# Mutations in a nanobody against an M67 family metallopeptidase

The target is an M67 family metallopeptidase from Bacillaceae.

Target sequence: MEKEKAAAVKADKFKLKQAQLVMTSHTYQSIVNHCKMELPLEACGILSGKNGTICSIWPMKNMDYSEVSFSMSVHDIEKVFHLIEAKQEQLLAIYHSHPTAPAIPSPGDIKYHNYPELSYIIVSLKNRKPDVRAYKIVSKQVSPLVIKQID

Starting nanobody (VHH), numbered sequentially along the chain: EVQLVESGGGLVQPGGSLRLSCAASGFLFKFYTMYWVRQAPGKGLEWVATIDSGDRDTYYVDSVKGRFTISRDNAKKSLYLQMNSLRAEDTAVYYCARLLPFGSGGHLGPDSPDYRGQGTLVTVSS

Predicted complex (target, then binder):
Amino acid sequence: MEKEKAAAVKADKFKLKQAQLVMTSHTYQSIVNHCKMELPLEACGILSGKNGTICSIWPMKNMDYSEVSFSMSVHDIEKVFHLIEAKQEQLLAIYHSHPTAPAIPSPGDIKYHNYPELSYIIVSLKNRKPDVRAYKIVSKQVSPLVIKQID
Amino acid sequence: EVQLVESGGGLVQPGGSLRLSCAASGFLFKFYTMYWVRQAPGKGLEWVATIDSGDRDTYYVDSVKGRFTISRDNAKKSLYLQMNSLRAEDTAVYYCARLLPFGSGGHLGPDSPDYRGQGTLVTVSS
């Protein structure tokens, strides 16, 4: 309760500064490609970069083996932390896919997102053209971000 | 192995101050949101304060706002809680804790950390 209220204050401060989420076009395409490759299961992964720009993708195994949920093992997450540190990058976002649902955080996505400082990317493959949306989720409050691709 | 070791507790009069420390080892400390929880005698765990892994923003339960300050030193793998203007209701065992990494599933939160130390006792008594 109190943690969620405090995180909501943080989100309000950062809305004005982080209305955009910047990533390389290569990383954007790599996210979409990984999500397609995992169909019909939900895909998930970690994103890192420099100076607030996402430029590295770390595809992860979905330990739920599910079309409607995802989880990542602590062991695999810690391996990625070591790789991010070795590249001298910062942890910036997580992503997962919705094979058959819109690119909107589900109740489960909101309930289990406990790192509000990270951006939350959802790729919907419901339609033929992928729909990629980004959010901040703070104290169960969802705020959209505009994805800006750069070269 | 993951270890968290708290220190700095003791007996203090109301209105006094204490500084708690937590030494962390066995994990990449800088990537984890860290927090303090406390347990008063005969009570459950209560979340006290959180410091995130990214921007190092801090959050507090209402009853300690303005009196307690959480901080961290990633180079020393250490977490701190500066406690000022202590009150009798602050008497508890204080635990340093880390938050389960994002995307791991489950219902773990400040009340149920994935790792915590053995605690340090703070007694506020006149």

All structures and binding effects described here are predicted by computation, not measured.

## Round 1: F31M

With the starting design as the reference, F31M lowers predicted affinity for the target. Binder Phe31, in CDR1, lies against target Phe81, Ile84 and Glu85 on a helix and Leu91 on a strand. Flexible methionine may fill this largely nonpolar patch less well in this design, but the mutant cannot be placed reliably on the target. Phe31 stays.

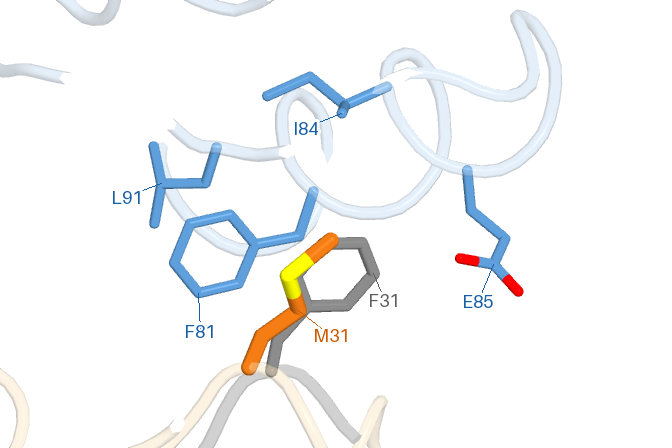
F31M beside target Phe81, Ile84, Glu85 and Leu91, with the old side chain gray, the new one orange and target residues blue. Only one of the repeated predictions is pictured each time, with dashes for its possible hydrogen bonds; only those that persist from model to model count as bonds in the text.

## Round 2: F31M+F102I+P110Q

Following F31M+F102I+P110Q, the nanobody is predicted to bind far more weakly. In CDR3, binder Phe102 nestles among target Ile46, Met72, Phe81, Leu91, Ile94, Tyr115 and Leu118, whereas binder Pro110 has no stable contact. Removing the rings at both 31 and 102 plausibly costs much hydrophobic packing, although the mutant's pose is uncertain and no single mutation can be blamed. None is kept.

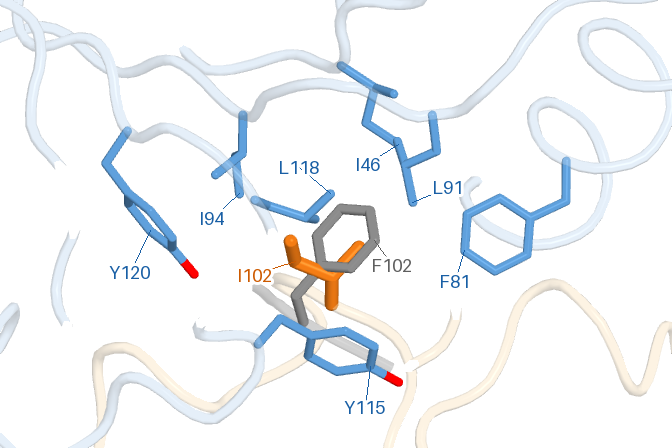
F102I among target Ile46, Phe81, Leu91, Ile94, Tyr115, Leu118 and Tyr120.

## Round 3: F31L

The F31L mutation severely compromises predicted affinity and is discarded. Leucine is hydrophobic, but its branched side chain lacks the flat face that binder Phe31 offers to target Phe81 and its neighbors. Hydrophobicity alone therefore seems insufficient here, though there is no dependable pose to show what leucine does instead.

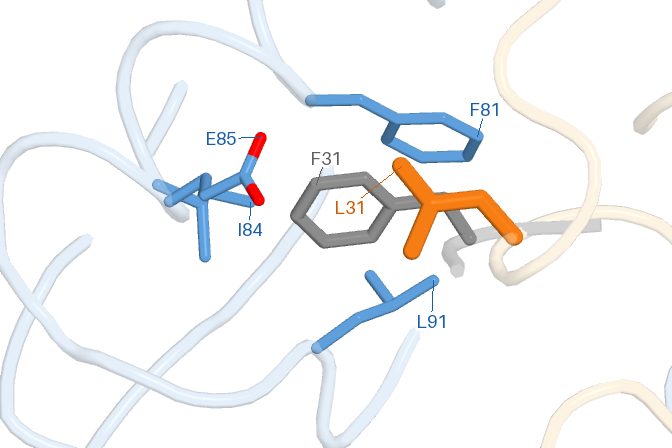
F31L with target Phe81, Ile84, Glu85 and Leu91.

## Round 4: L28K

Relative to the reference, L28K keeps predicted affinity near baseline. Binder Leu28, in CDR1, rests on target Phe81 and His82. Lysine preserves these contacts and adds a salt bridge to target Glu85 and a backbone hydrogen bond to Glu78. However, the pose shifts, and binder Phe102 loses its packing against target Phe81 and Tyr115. The gains and losses may cancel, and Leu28 stays.

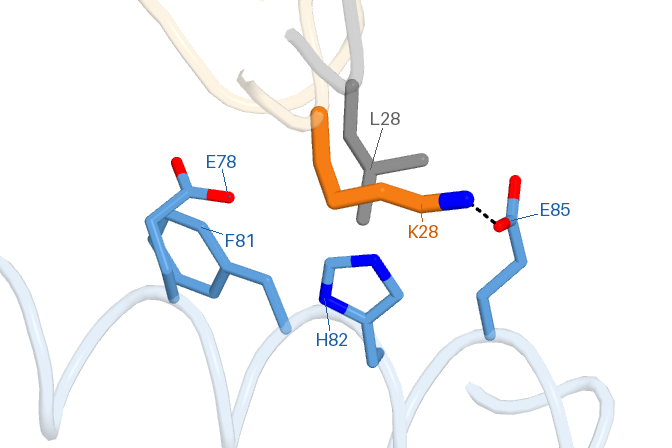
L28K beside target Glu78, Phe81, His82 and Glu85.

## Round 5: Y32H

Following Y32H, the nanobody is expected to bind more weakly. Binder Tyr32, in CDR1, hydrogen-bonds to target Glu78 and packs against both Glu78 and Phe81. The shorter histidine may be unable to serve both partners, but its placement is unresolved. The reference is unchanged.

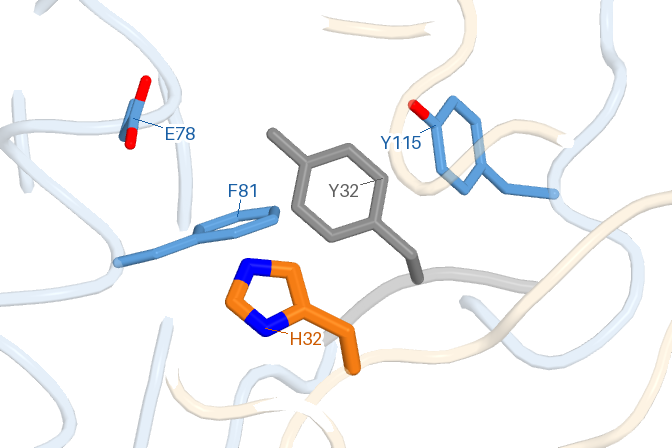
Y32H with target Glu78, Phe81 and Tyr115.

## Round 6: F31V+D55M+P110D

The F31V+D55M+P110D mutations greatly compromise predicted affinity and are dropped. Of the replaced binder residues, only Phe31 touches the target consistently. Valine is probably too small to cover the patch around target Phe81, but the mutant has no trustworthy pose, and the changes at 55 and 110 may also contribute.

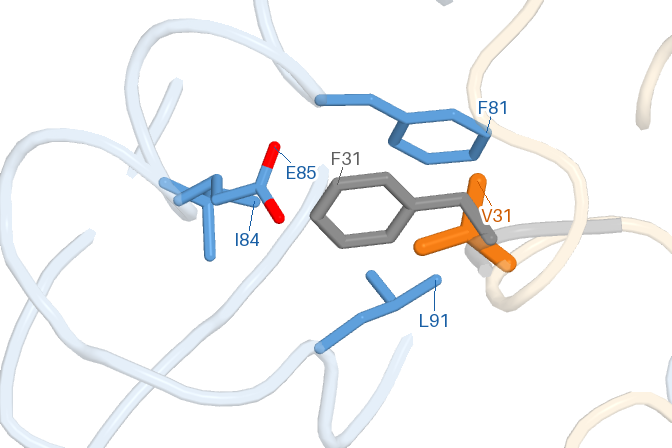
F31V beside target Phe81, Ile84, Glu85 and Leu91.

## Round 7: D57Y

With the reference as the baseline, D57Y raises predicted affinity. Binder Asp57, in CDR2, has no lasting contact, whereas tyrosine reaches target Pro116, Glu117 and Val138. The ring probably helps by covering nonpolar surface while removing a negative charge near Glu117. The pose also shifts, forming hydrogen bonds from binder Thr33 to the backbone of target Asn114, and from the backbones of binder Phe102 and Ser104 to those of target Met72 and Phe70, respectively. This design becomes the reference.

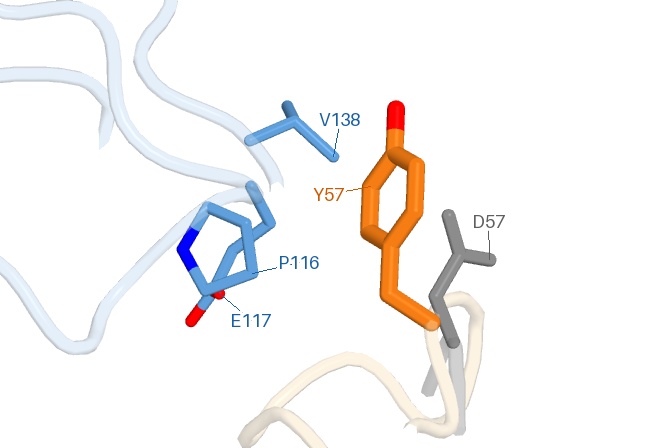
D57Y with target Pro116, Glu117 and Val138, the old binder superimposed on the new pose.

## Round 8: D52S+H107I

Following D52S+H107I, the nanobody is predicted to bind more strongly. Binder Asp52, in CDR2, holds a negative charge close to target Glu117. Serine hydrogen-bonds to that glutamate instead and still touches target Pro116. In CDR3, Ile107 gives up the contact that His107 makes with target Ser71. Binder Leu99 gains a backbone hydrogen bond to target Tyr115, while binder Ser104 leaves target Asp109. Relief of charge repulsion is a likely explanation, although neither mutation is tested alone. Both are carried forward.

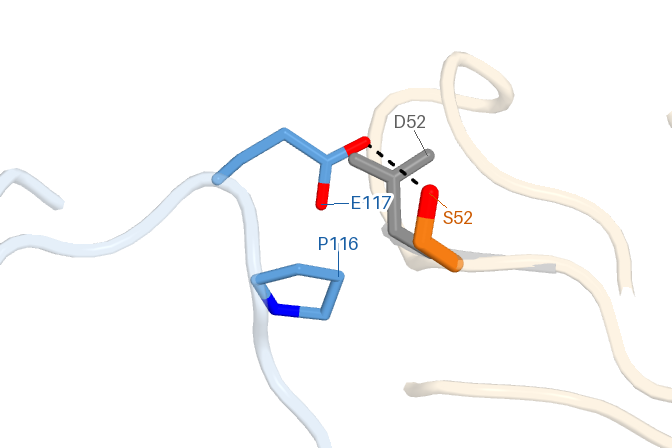
D52S beside target Pro116 and Glu117.

## Round 9: F31M

In the current reference, the F31M mutation largely spares predicted affinity. Binder Phe31 now touches target Phe81 and Leu91, and methionine retains only Phe81. The contrast with round 1 suggests that the remodelled interface depends less on this ring, so a mutation's effect can vary with its background. With no gain, Phe31 stays.

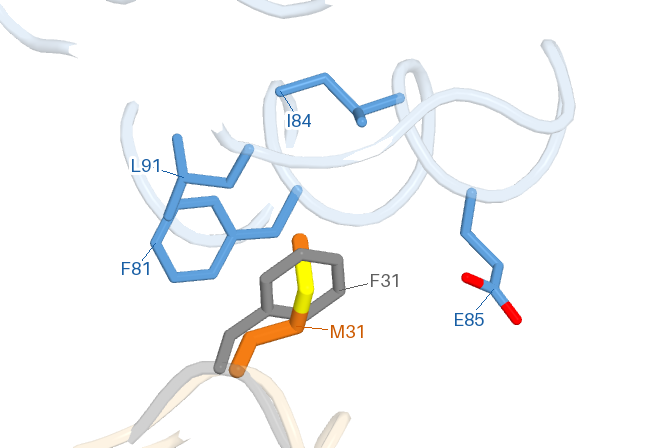
F31M with target Phe81, Ile84, Glu85 and Leu91.

## Round 10: Y32R+R56G

Against the reference, Y32R+R56G sharply lowers predicted affinity. Binder Arg32 keeps tyrosine's contact with target Phe81 and adds a salt bridge to Glu78, while binder Gly56 loses arginine's glancing contact with target Glu117. Other contacts form with target Glu117 and Asp109, but the backbone hydrogen bond between binder Leu99 and target Tyr115 disappears. These changes do not readily explain so large a drop, though position 32 may need tyrosine's broad ring. Neither mutation is kept.

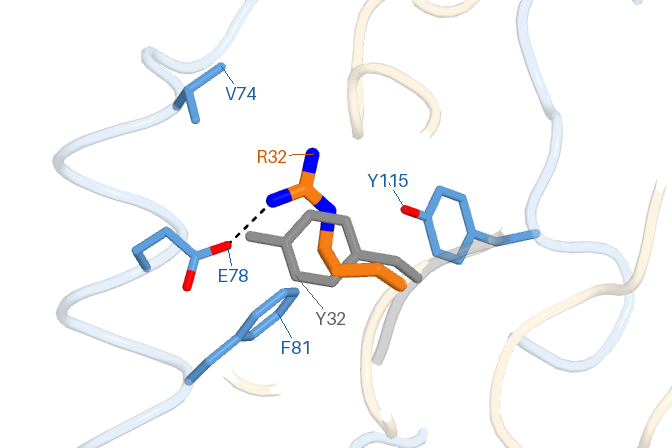
Y32R among target Val74, Glu78, Phe81 and Tyr115.

## Round 11: L28I+F31L

Following L28I+F31L, modelled binding is weaker, and the reference stands. Binder Ile28 touches target Phe81, His82 and Glu85 just as leucine does, while binder Leu31 keeps target Phe81 but loses Leu91. Round 3 points toward F31L as the cause. Because methionine loses the same contact without penalty in round 9, leucine's branched shape may matter more than the missing contact.

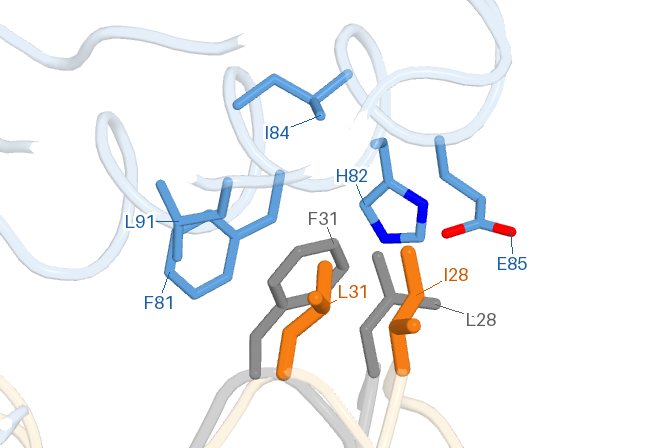
L28I+F31L beside target Phe81, His82, Ile84, Glu85 and Leu91.

## Round 12: D55G+L99V

The D55G+L99V mutations boost predicted affinity. Binder Asp55 only grazes target Glu117, whereas glycine hydrogen-bonds to it through the backbone, and binder Ser52 and Ser53 also gain contacts with it. Removing another carboxylate may let CDR2 settle around the glutamate. In CDR3, Val99 preserves leucine's contacts with target Asn114 and Tyr115; binder Ser104 regains target Asp109, and binder Pro101 loses target Tyr115. The contributions of the mutations cannot be separated, and both enter the reference.

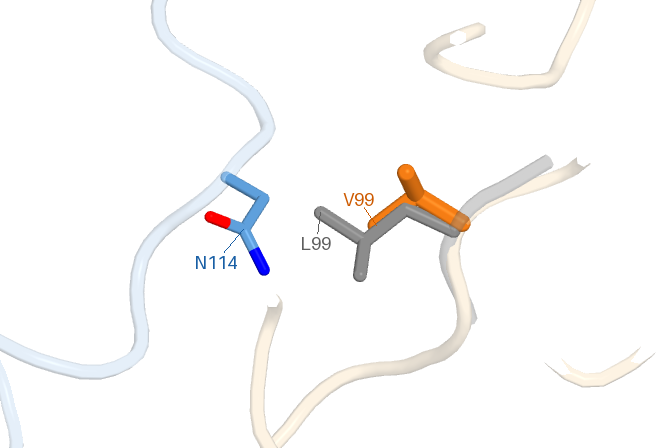
L99V beside target Asn114.

## Round 13: T33N

Compared with the reference, T33N leaves predicted affinity about level. Like threonine, binder Asn33 in CDR1 hydrogen-bonds to the backbone of target Asn114 and lies against Tyr115. The backbone hydrogen bond to Tyr115 passes from binder position 33 to Phe31. Among other changes, binder Tyr32 gains a hydrogen bond to target Glu78, while binder Ser53 loses its bond to target Glu117. The exchange appears even, and Thr33 stays.

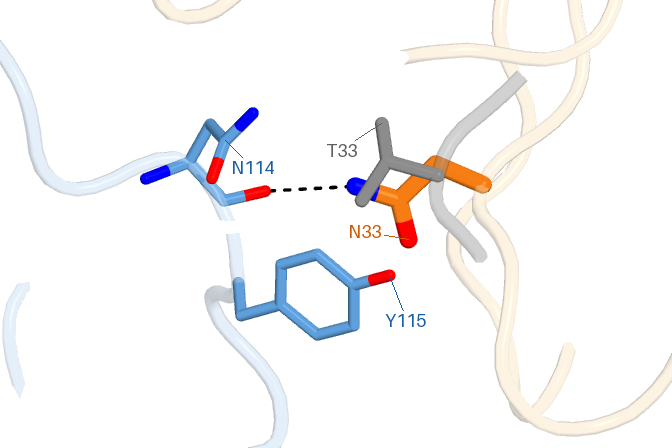
T33N with target Asn114 and Tyr115.

## Round 14: Y57A+Y59L+P110W

Following Y57A+Y59L+P110W, the nanobody is predicted to bind more weakly. Binder Ala57 still touches target Pro116 but no longer reaches Glu117 or Val138. Binder Leu59 only brushes target Ser139, where tyrosine packs, and binder Trp110 loses proline's contact with target Asn114. Backbone hydrogen bonds to target Glu117 and Met72 are also lost. A cost for removing the Tyr57 ring would agree with round 7, although all three mutations reduce contact. The set is discarded.

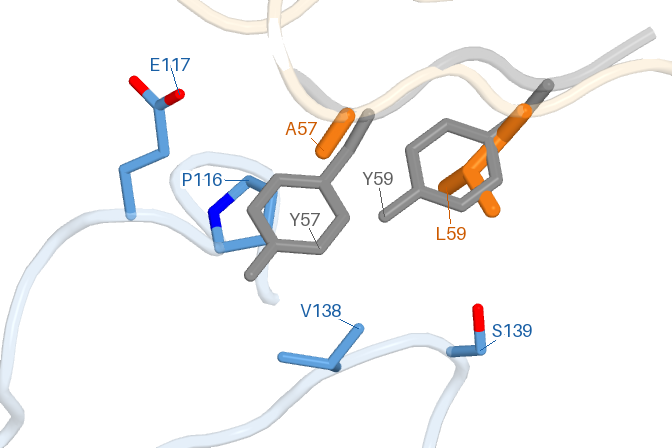
Y57A+Y59L beside target Pro116, Glu117, Val138 and Ser139.

## Round 15: T33N+P110V

The T33N+P110V mutations essentially spare predicted affinity. Binder Asn33 behaves as in round 13. Binder Val110 loses proline's contact with target Asn114, while binder Leu100 gains a backbone hydrogen bond to that residue. Since T33N alone is also neutral, the Pro110 contact appears dispensable here. The reference is unchanged.

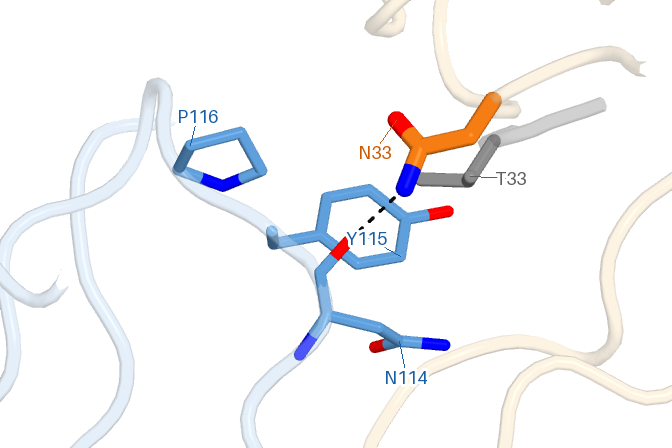
T33N with target Asn114, Tyr115 and Pro116.

## Round 16: G55R+F102W

With the reference as the baseline, G55R+F102W lowers computed affinity. Binder Arg55 forfeits glycine's backbone hydrogen bond and scarcely meets target Glu117, despite their opposite charges. Binder Trp102 stays in the hydrophobic pocket and adds target Leu91, but loses Tyr115 and the backbone hydrogen bond with Met72. Extra bulk at either position may disturb the backbone fit. Neither mutation is retained.

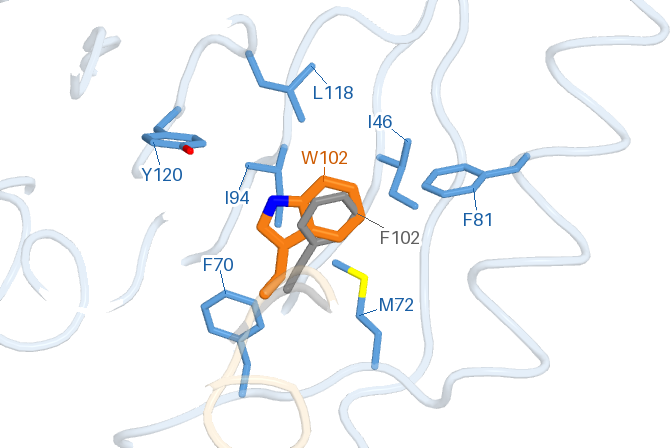
F102W among target Ile46, Phe70, Met72, Phe81, Ile94, Leu118 and Tyr120.

## Round 17: L28V+T33N+R56G

Following L28V+T33N+R56G, the nanobody is expected to bind more strongly. Binder Val28 preserves the packing on target Phe81, His82 and Glu85, binder Asn33 again engages target Asn114 and Tyr115, and binder Gly56 keeps a backbone hydrogen bond to target Glu117 without arginine's packing. Binder Phe31 and Leu100 gain backbone hydrogen bonds to target Tyr115 and Asn114, respectively, and binder Pro101 returns to Tyr115. A closer fit along this target loop may outweigh the losses, which include the salt bridge from binder Lys30 to target Glu85. The gain cannot be assigned to one mutation, and all three enter the reference.

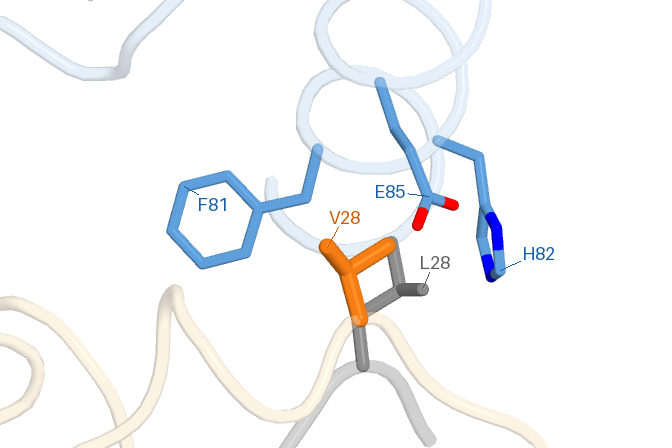
L28V beside target Phe81, His82 and Glu85.

## Round 18: N33W+F102V+G105L

The N33W+F102V+G105L mutations severely compromise predicted affinity. Binder Val102 loses phenylalanine's pocket contacts and merely skims target Ile77. Binder Trp33 lies against target Tyr115 and Pro116 but lacks asparagine's hydrogen bond to Asn114, and binder position 105 has no steady partner before or after. The pose shifts, and binder Gly55 and Gly56 lose their bonds to target Glu117. An emptied pocket and crowding at position 33 may both contribute. The set is dropped.

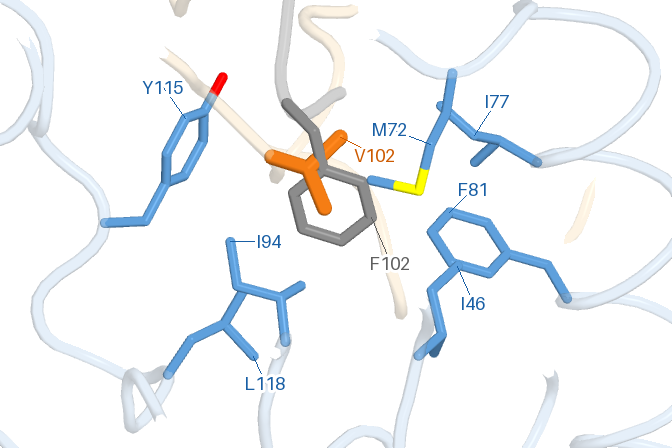
F102V among target Ile46, Met72, Ile77, Phe81, Ile94, Tyr115 and Leu118.

## Final design: L28V+T33N+D52S+D55G+R56G+D57Y+L99V+H107I

The design from round 17 is the best overall. Its interface is modelled with confidence, and it is predicted to bind far more strongly than the starting nanobody.

Final sequence: EVQLVESGGGLVQPGGSLRLSCAASGFVFKFYNMYWVRQAPGKGLEWVATISSGGGYTYYVDSVKGRFTISRDNAKKSLYLQMNSLRAEDTAVYYCARVLPFGSGGILGPDSPDYRGQGTLVTVSS

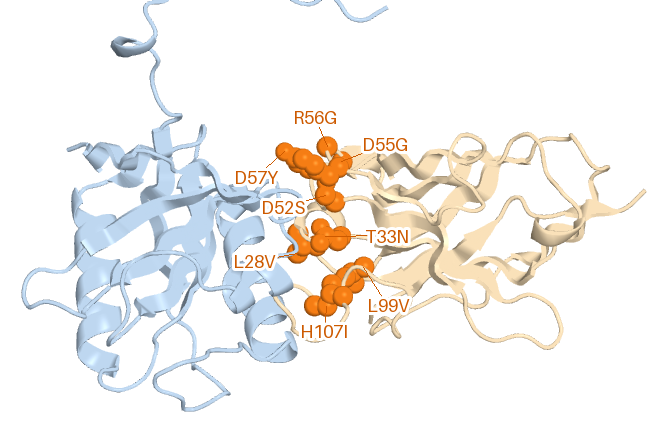
The whole final complex, with the target pale blue, the binder pale orange and side chains that differ from the start as orange spheres.

## What the predictions favor against this target

The predictions favor aromatic side chains on the hydrophobic surface around target Phe81. Binder Phe102 fills the pocket lined by target Ile46, Met72, Phe81, Ile94 and Tyr115. Designs with isoleucine, valine or tryptophan there all fare worse, though each carries other mutations. Binder Phe31 and Tyr32 cover the adjoining helix, while position 28 accepts leucine, valine or lysine.

Along the target loop from Asn114 to Glu117, the predictions favor hydrogen bonds from compact residues: threonine or asparagine at binder position 33, serines at 52 and 53, and glycines at 54 to 56, whose backbones engage target Glu117. Beside them, binder Tyr57 covers target Pro116 and Val138, and is the only improvement traced to a single mutation.

The choices to avoid are acidic CDR2 side chains near target Glu117, branched replacements for binder Phe31, histidine and possibly arginine at 32, and small side chains at 57 or 102. Added positive charge near the target's glutamates brings no predicted gain in the designs tried, even when a salt bridge forms.